Design review of a minibinder against ATP synthase subunit delta

The target was ATP synthase subunit delta from Gammaproteobacteria, possibly a single domain of it.

Target sequence: MTELATLARPYAEAAFKRAKETGNAGKWAEALQFLALTVQDADMAEIVNNPRVSNEKIQQLLLDICQDQVDAEAINLLKLLIQNGKLKLLPKIWTLYEEYKAEDEGYVNVDLYSAYALTKAEQNKYVAMLEKQLKKKVNAVVSIDKSLIGGILAKAGDKVLDGSVSGQLHQLAKRL

Starting binder sequence: MSFLKKILEKFVKRNKNESEEYKKLTKQLLELLEEDDPDFDEALKVMKKMIVIRVKREQKKRKKKKR

Predicted complex (target, then binder):
Amino acid sequence: MTELATLARPYAEAAFKRAKETGNAGKWAEALQFLALTVQDADMAEIVNNPRVSNEKIQQLLLDICQDQVDAEAINLLKLLIQNGKLKLLPKIWTLYEEYKAEDEGYVNVDLYSAYALTKAEQNKYVAMLEKQLKKKVNAVVSIDKSLIGGILAKAGDKVLDGSVSGQLHQLAKRL
Amino acid sequence: MSFLKKILEKFVKRNKNESEEYKKLTKQLLELLEEDDPDFDEALKVMKKMIVIRVKREQKKRKKKKR
């Protein structure tokens, strides 16, 4: 757990509590993802981090982009983060929120990194193996990382899953 | 060269999105920036639409149905 996660946790907890109160956990997840991806966009990050751009200009730009894309509660969170100089927390706020949602709904979020694009059938086999080993439902997101030598790497949150798990997944895939 | 024009030119150079809507917006932004006295207010409106498309595309890429 990084220092950034510690600072982000109160915001993620507040959003998740609100989402539970209003029955909108999926809607909050989509909103936080949109906000996080907006601030992570390379061109947006360059603007937001430029010392020549005032907080007022940053707020105007982000509201213009986001105001029609997310609901008012997410916009209020965005405004609070801008005013407190905490925009950099948004990606971690989203990640922690997703962990809270996964725990509440009984699944594990796993990032699969693959040297090659995976077919749906291949993805389903990796997910099935992960569910067997983790004894929980798995929600997998696949990313391409061509620097991988062993073919597949699996992460649950910030933790890399055991290399023998990845090795077994790779050997299973070869038998297709 | 104004600060804003420099940012918008860099933005166009990073264009990797191939949707027809995005390609139209890229062309519009280039045409606005090539004018002798560019309308930067309009250029910014085009940029904001392009950012929304980029973010929505990334959301769709990350959205996965577990089987």

All structures and outcomes described here were predicted by computation, and none was measured in an experiment.

The first design put valine in place of Lys64, late in the binder's third helix, and aspartate in place of Arg67, at the tip of its tail. It ranked about level with the starting design. Lys64 had made no lasting contact, and the valine only brushed the target's Asn139 and Val141. Arg67 had grazed the target's Asn124, while the aspartate found no regular partner. Little seemed to be at stake at either position, and the starting design remained the best so far.

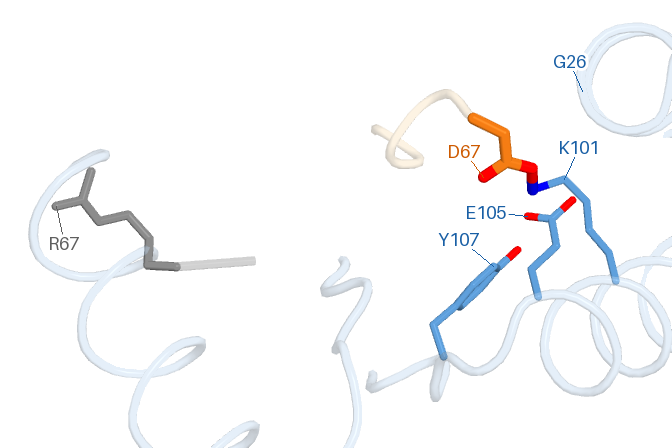
Aspartate in place of Arg67 with the target's Gly26, Lys101, Glu105 and Tyr107, the old binder overlaid on the new pose, the old side chain gray, the new one orange and target residues blue. Here and below, any dashes link polar atoms that lie close in one sampled model; only those that persist from model to model count as bonds in the text.

With glutamate in place of Val52, in the binder's third helix, the next design was predicted to bind more weakly. The valine had packed against the target's Gln69. The glutamate kept that contact and added a hydrogen bond to the same residue, and the binder's Ile51 picked up a contact with the target's Asp41. A likely explanation is that the new bond did not repay the cost of drawing a charged group out of water into a spot suited to a small nonpolar one. The valine stayed.

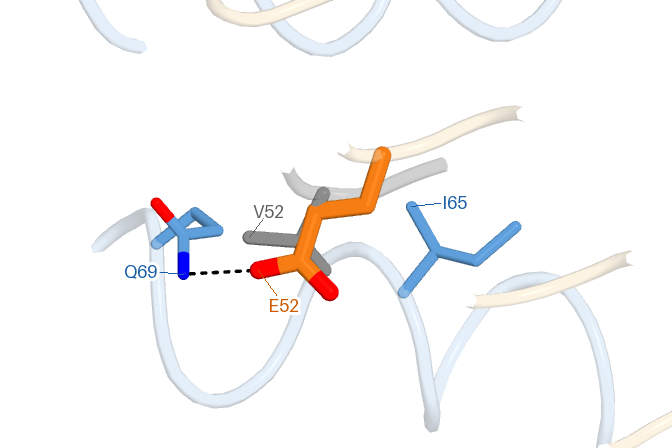
Glutamate in place of Val52, with the target's Ile65 and Gln69.

Asparagine in place of Val52 was then combined with leucine in place of Lys64, and this design ranked far lower than the start. The complex could not be modelled with confidence, so there were no reliable new contacts to compare. Since Val52 had rested on the target's Gln69 and Lys64 had lacked a partner, the polar swap at position 52 was the more natural suspect, though the two were not separated. Neither was kept.

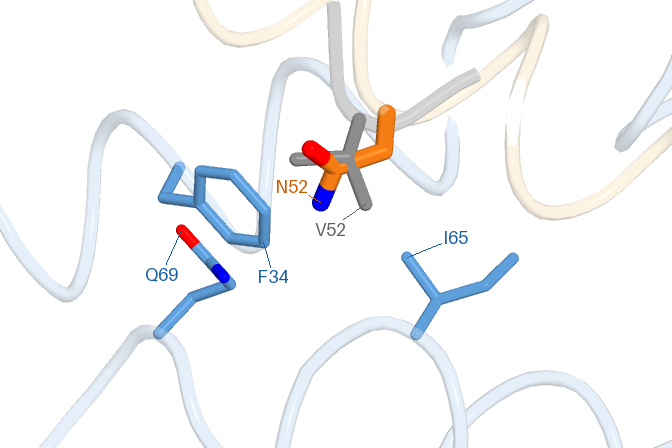
Asparagine in place of Val52, with the target's Phe34, Ile65 and Gln69.

Another design paired asparagine in place of Val52 with isoleucine in place of Lys56, one helical turn further along. It underperformed the starting design in silico. The asparagine traded valine's packing on the target's Gln69 for a hydrogen bond to the backbone of the target's Ile65. Where Lys56 had only skimmed the target's Phe34 and Gln69, the isoleucine packed against Gln69, and the binder's Lys63 gained packing on the target's Glu30. These swaps were dropped too. Every design with a polar residue at position 52 had fallen behind, which suggested that a nonpolar surface there mattered more than a hydrogen bond.

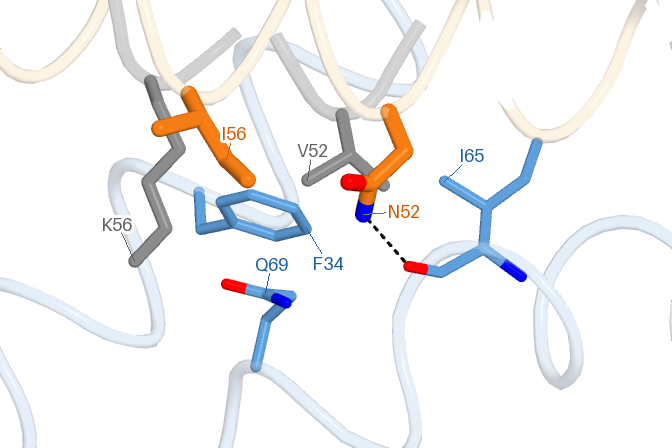
Asparagine in place of Val52 and isoleucine in place of Lys56, with the target's Phe34, Ile65 and Gln69.

Glutamine in place of Arg67, on its own, left predicted binding essentially unchanged. The arginine's glancing contact with the target's Asn124 gave way to a backbone hydrogen bond with the target's Lys120. A chain end is often mobile, so one such bond may count for little. The starting design was still the best so far.

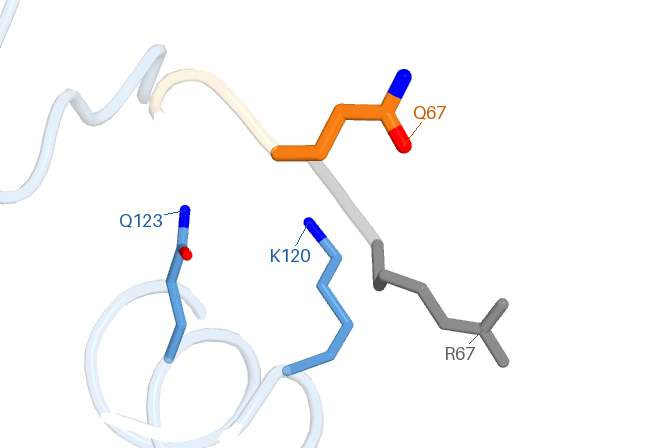
Glutamine in place of Arg67, with the target's Lys120 and Gln123 and the old binder overlaid on the new pose.

The next design carried tryptophan in place of Phe3, in the binder's first helix, and methionine in place of Gln59, in its third. The pair was predicted to boost binding. Phe3 had lain against the target's Asn50 and Val53, both in a loop, and the tryptophan lay against Val53. Gln59 had packed on the target's Gln33 and Phe34, with hydrogen bonds to Gln33 and the backbone of Glu30. Methionine gave up those bonds and packed on Glu30, Gln33 and Phe34. A flexible nonpolar chain plausibly suited the aromatic ring and the neighbouring side-chain carbons, but the larger ring at position 3 may also have contributed, and neither swap was tested alone. Both were carried forward in what became the best design so far.

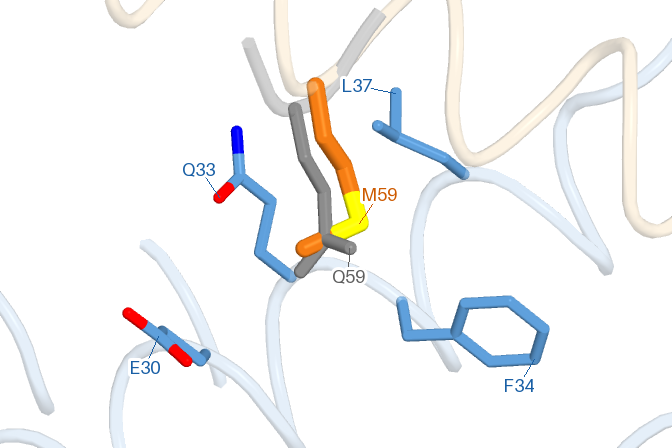
Methionine in place of Gln59, with the target's Glu30, Gln33, Phe34 and Leu37.

On that background, methionine in place of Arg14, in the loop after the binder's first helix, came together with histidine in place of Lys63, in the third helix. The ranking hardly moved. Arg14 had packed against the target's Asp43 and formed a salt bridge with it, and Lys63 had just reached the target's Glu30. Neither replacement held a consistent contact, although the binder's Lys10 gained packing on the target's Glu46. The lost salt bridge may have been worth little, as is common for charge pairs exposed to water. The swaps were not adopted.

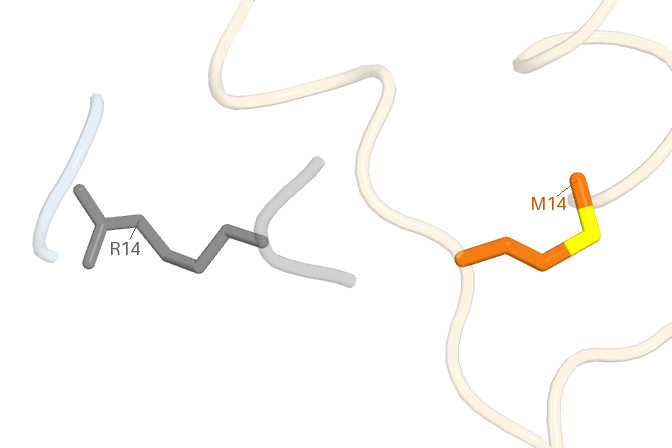
Methionine in place of Arg14, with the old binder overlaid on the new pose and no target residue near enough to be drawn.

A design with alanine in place of Lys48, in the binder's third helix, outperformed the best design so far in silico. The lysine had stretched across the target's Leu61, Asp64 and Ile65 and formed a salt bridge with Asp64. Alanine kept only the packing on Asp64 and Ile65. Elsewhere, the binder's Asp41 gained a salt bridge with the target's Lys57, and the binder's Arg62 lost contact with the target's Trp94. These changes suggested that the helix had settled a little differently, perhaps because it no longer had to fit a long charged chain beside nonpolar residues. As the only swap, alanine could take the credit, and it joined Trp3 and Met59 in the new best design so far.

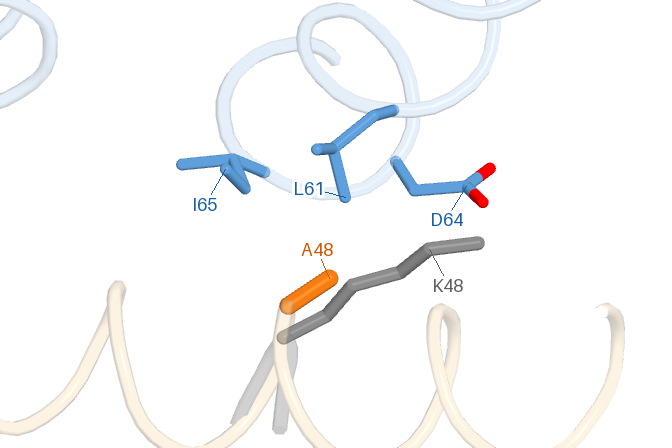
Alanine in place of Lys48, with the target's Leu61, Asp64 and Ile65.

Serine in place of Lys10, in the binder's first helix, and tyrosine in place of Arg54, in its third, together made no clear difference to predicted binding. Lys10 had formed a salt bridge with the target's Glu46, and Arg54 had done so with the target's Asp41 and Asp43. The serine merely brushed Asp43 and the tyrosine Asp41. The binder's Lys16 took up a salt bridge with Asp43, which may have compensated in part. However, the binder's Val55, Lys56 and Glu58 also lost their respective contacts with the target's Thr38, Gln69 and Leu37, so the contacts did not fully explain the even result. Both swaps were set aside.

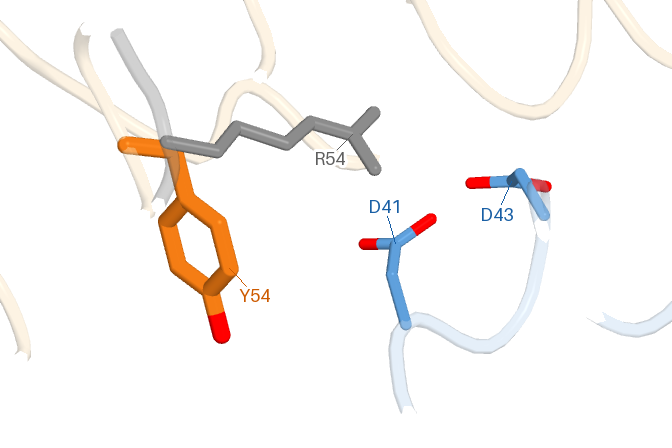
Tyrosine in place of Arg54, with the target's Asp41 and Asp43.

A design with valine in place of Ile51 and lysine in place of Arg54, both in the binder's third helix, ranked about the same as the best design so far. The valine packed on the target's Met44 and Ile65, as isoleucine had, and the lysine preserved the salt bridges to the target's Asp41 and Asp43. The binder's Asn15 added a hydrogen bond to Asp43. Each swap retained the chemistry of the original residue, which probably explained the tie, and neither was taken forward.

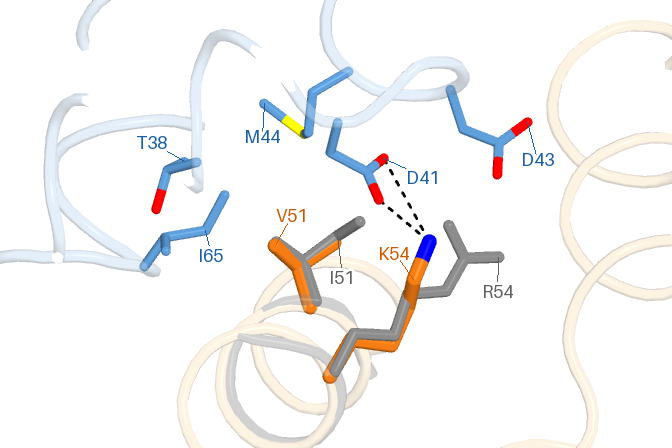
Valine in place of Ile51 and lysine in place of Arg54, with the target's Thr38, Asp41, Asp43, Met44 and Ile65.

Valine in place of Arg14, together with phenylalanine in place of Ile51, was predicted to diminish binding. The valine lost the arginine's salt bridge to the target's Asp43 and made no lasting contact of its own. The phenylalanine kept isoleucine's contacts with the target's Met44 and Ile65 and also reached the target's Asp41, Asp43 and Ile47. An earlier design had lost Arg14 without evident cost, so suspicion fell on the ring, which may have crowded the site and shielded the aspartates from water. That remained an inference from paired swaps, and the best design so far was unchanged.

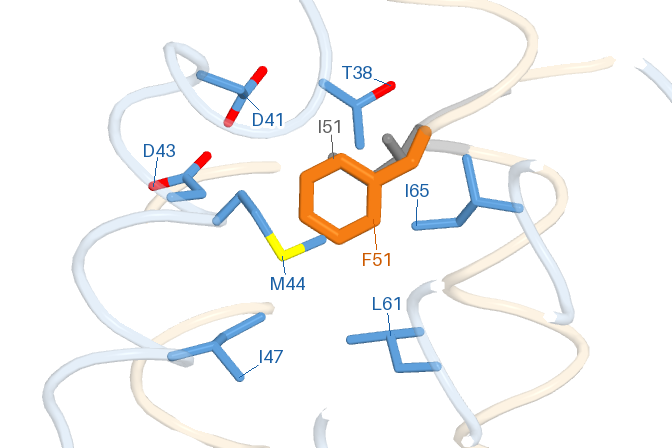
Phenylalanine in place of Ile51, with the target's Asp41, Asp43, Met44, Ile47 and Ile65 among the residues drawn.

With serine in place of Ala48, the binder performed about as well in silico as the best design so far. Serine packed on the target's Asp64 and Ile65 just as alanine had. The binder's Phe40 gained contacts with the target's Val53 and Lys57, and its Arg14 with the target's Ala42, while its Ile51 lost touch with the target's Met44. Small size seemed to matter more at position 48 than strictly nonpolar character. Alanine was retained.

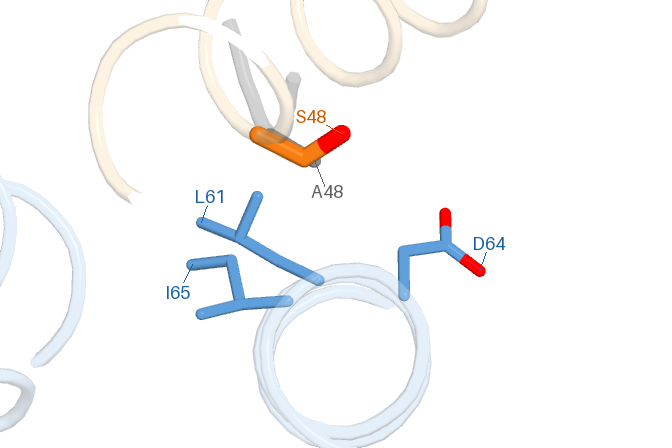
Serine in place of Ala48, with the target's Leu61, Asp64 and Ile65.

Tyrosine in place of Arg54, this time alone, ranked level with the best design so far. The salt bridges to the target's Asp41 and Asp43 again gave way to a light touch on Asp41, and the binder's Lys16 again paired with Asp43. The binder's Val55, Lys56 and Glu58 shed the same contacts as in the earlier tyrosine design, while its Arg14 and Phe40 gained packing on the target's Ala42 and Val53, respectively. The arginine thus appeared replaceable, perhaps because another positive residue could serve the acidic patch, but tyrosine offered no advantage and was not kept.

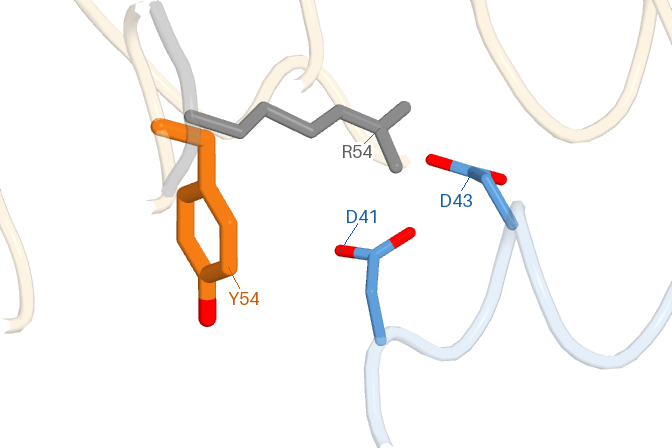
Tyrosine in place of Arg54, with the target's Asp41 and Asp43.

The next design had tyrosine in place of Ala48 and phenylalanine in place of Lys56, both in the binder's third helix. It was predicted to bind far more weakly. The tyrosine touched the target's Leu61 as well as alanine's partners, Asp64 and Ile65. The phenylalanine exchanged lysine's hydrogen bond to the target's Gln69 for packing on Phe34 and Gln69. Despite the wider contact, the rigid rings may have kept the helix from seating well. That would fit the preference for small residues at position 48, although the phenylalanine could have been responsible as well. Both swaps were discarded.

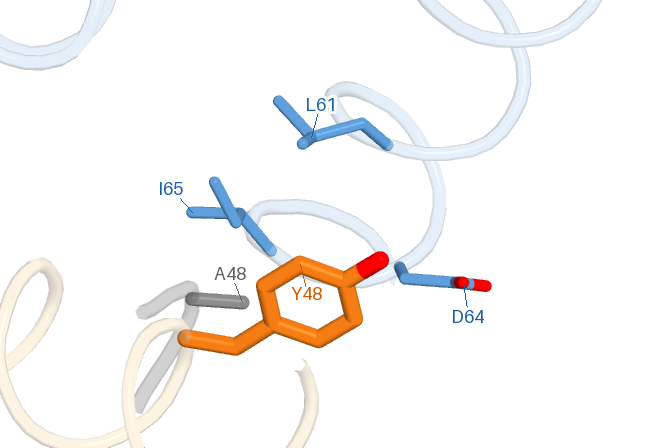
Tyrosine in place of Ala48, with the target's Leu61, Asp64 and Ile65.

Asparagine in place of Lys16, in the loop after the binder's first helix, and valine in place of Lys66, in its tail, left the ranking much as it was. Position 16 had no regular partner before or after. Lys66 had packed on the target's Val141, whereas the valine made only faint contacts with the target's Gln123, Asn139, Ala140 and Val141. Both positions seemed peripheral, and the swaps were not carried forward.

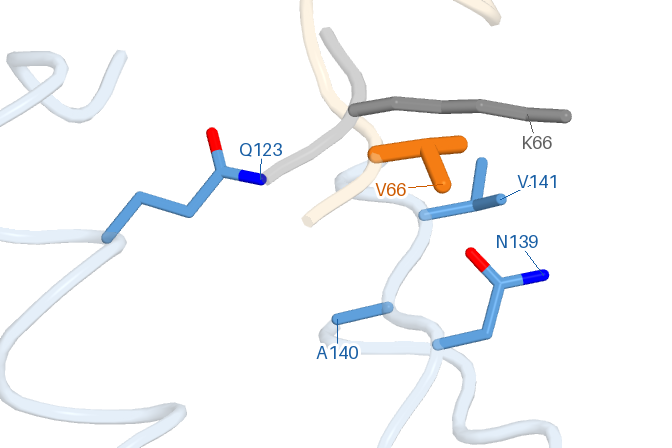
Valine in place of Lys66, with the target's Gln123, Asn139, Ala140 and Val141.

The best design overall carried tryptophan in place of Phe3, alanine in place of Lys48 and methionine in place of Gln59. It ranked far higher than the starting design, and its interface was predicted with confidence.

Final binder sequence: MSWLKKILEKFVKRNKNESEEYKKLTKQLLELLEEDDPDFDEALKVMAKMIVIRVKREMKKRKKKKR

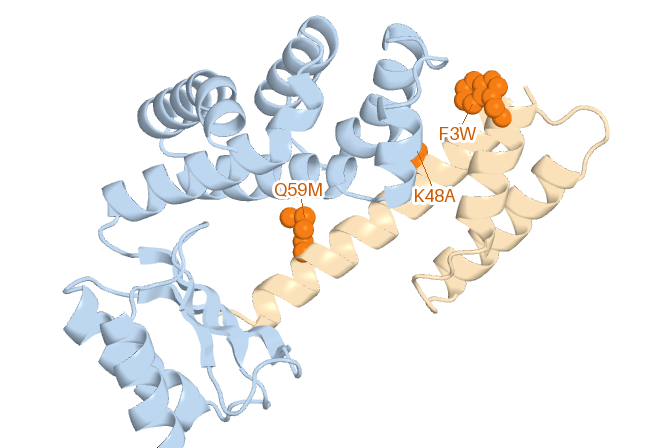
The whole final complex, with the target pale blue, the binder pale orange and the side chains that differ from the start shown as orange spheres.

For this target, the predictions favored a third helix with compact, mostly nonpolar side chains facing the target's helices. Binder position 48 did best with a small residue, alanine or serine, against the target's Asp64 and Ile65. Position 51 accepted isoleucine or valine against the target's Met44 and Ile65, and position 52 favored valine beside the target's Ile65 and Gln69. The binder's Val55, which was never varied, covered the target's Phe34, Leu37 and Thr38. Methionine at position 59, over the target's Glu30, Gln33 and Phe34, and tryptophan at position 3, on the target's Arg52 and Val53, were favored as a pair. The binder's Ile7 and Met47 added untested packing on the target's Ile47.

The positive residues at binder positions 10, 14 and 54 complemented the target's Asp41, Asp43 and Glu46, yet each could be lost in some design without a clear predicted cost. The tail was also tolerant in the designs tried, even though it lay along the target's Ala140 to Val142 in the final model. The predictions argued against polar or charged residues at position 52 and lysine at position 48 and, less certainly because they came in paired swaps, against aromatic rings at positions 48, 51 and 56. They favored a close fit along the third helix over extra hydrogen bonds, salt bridges or bulk.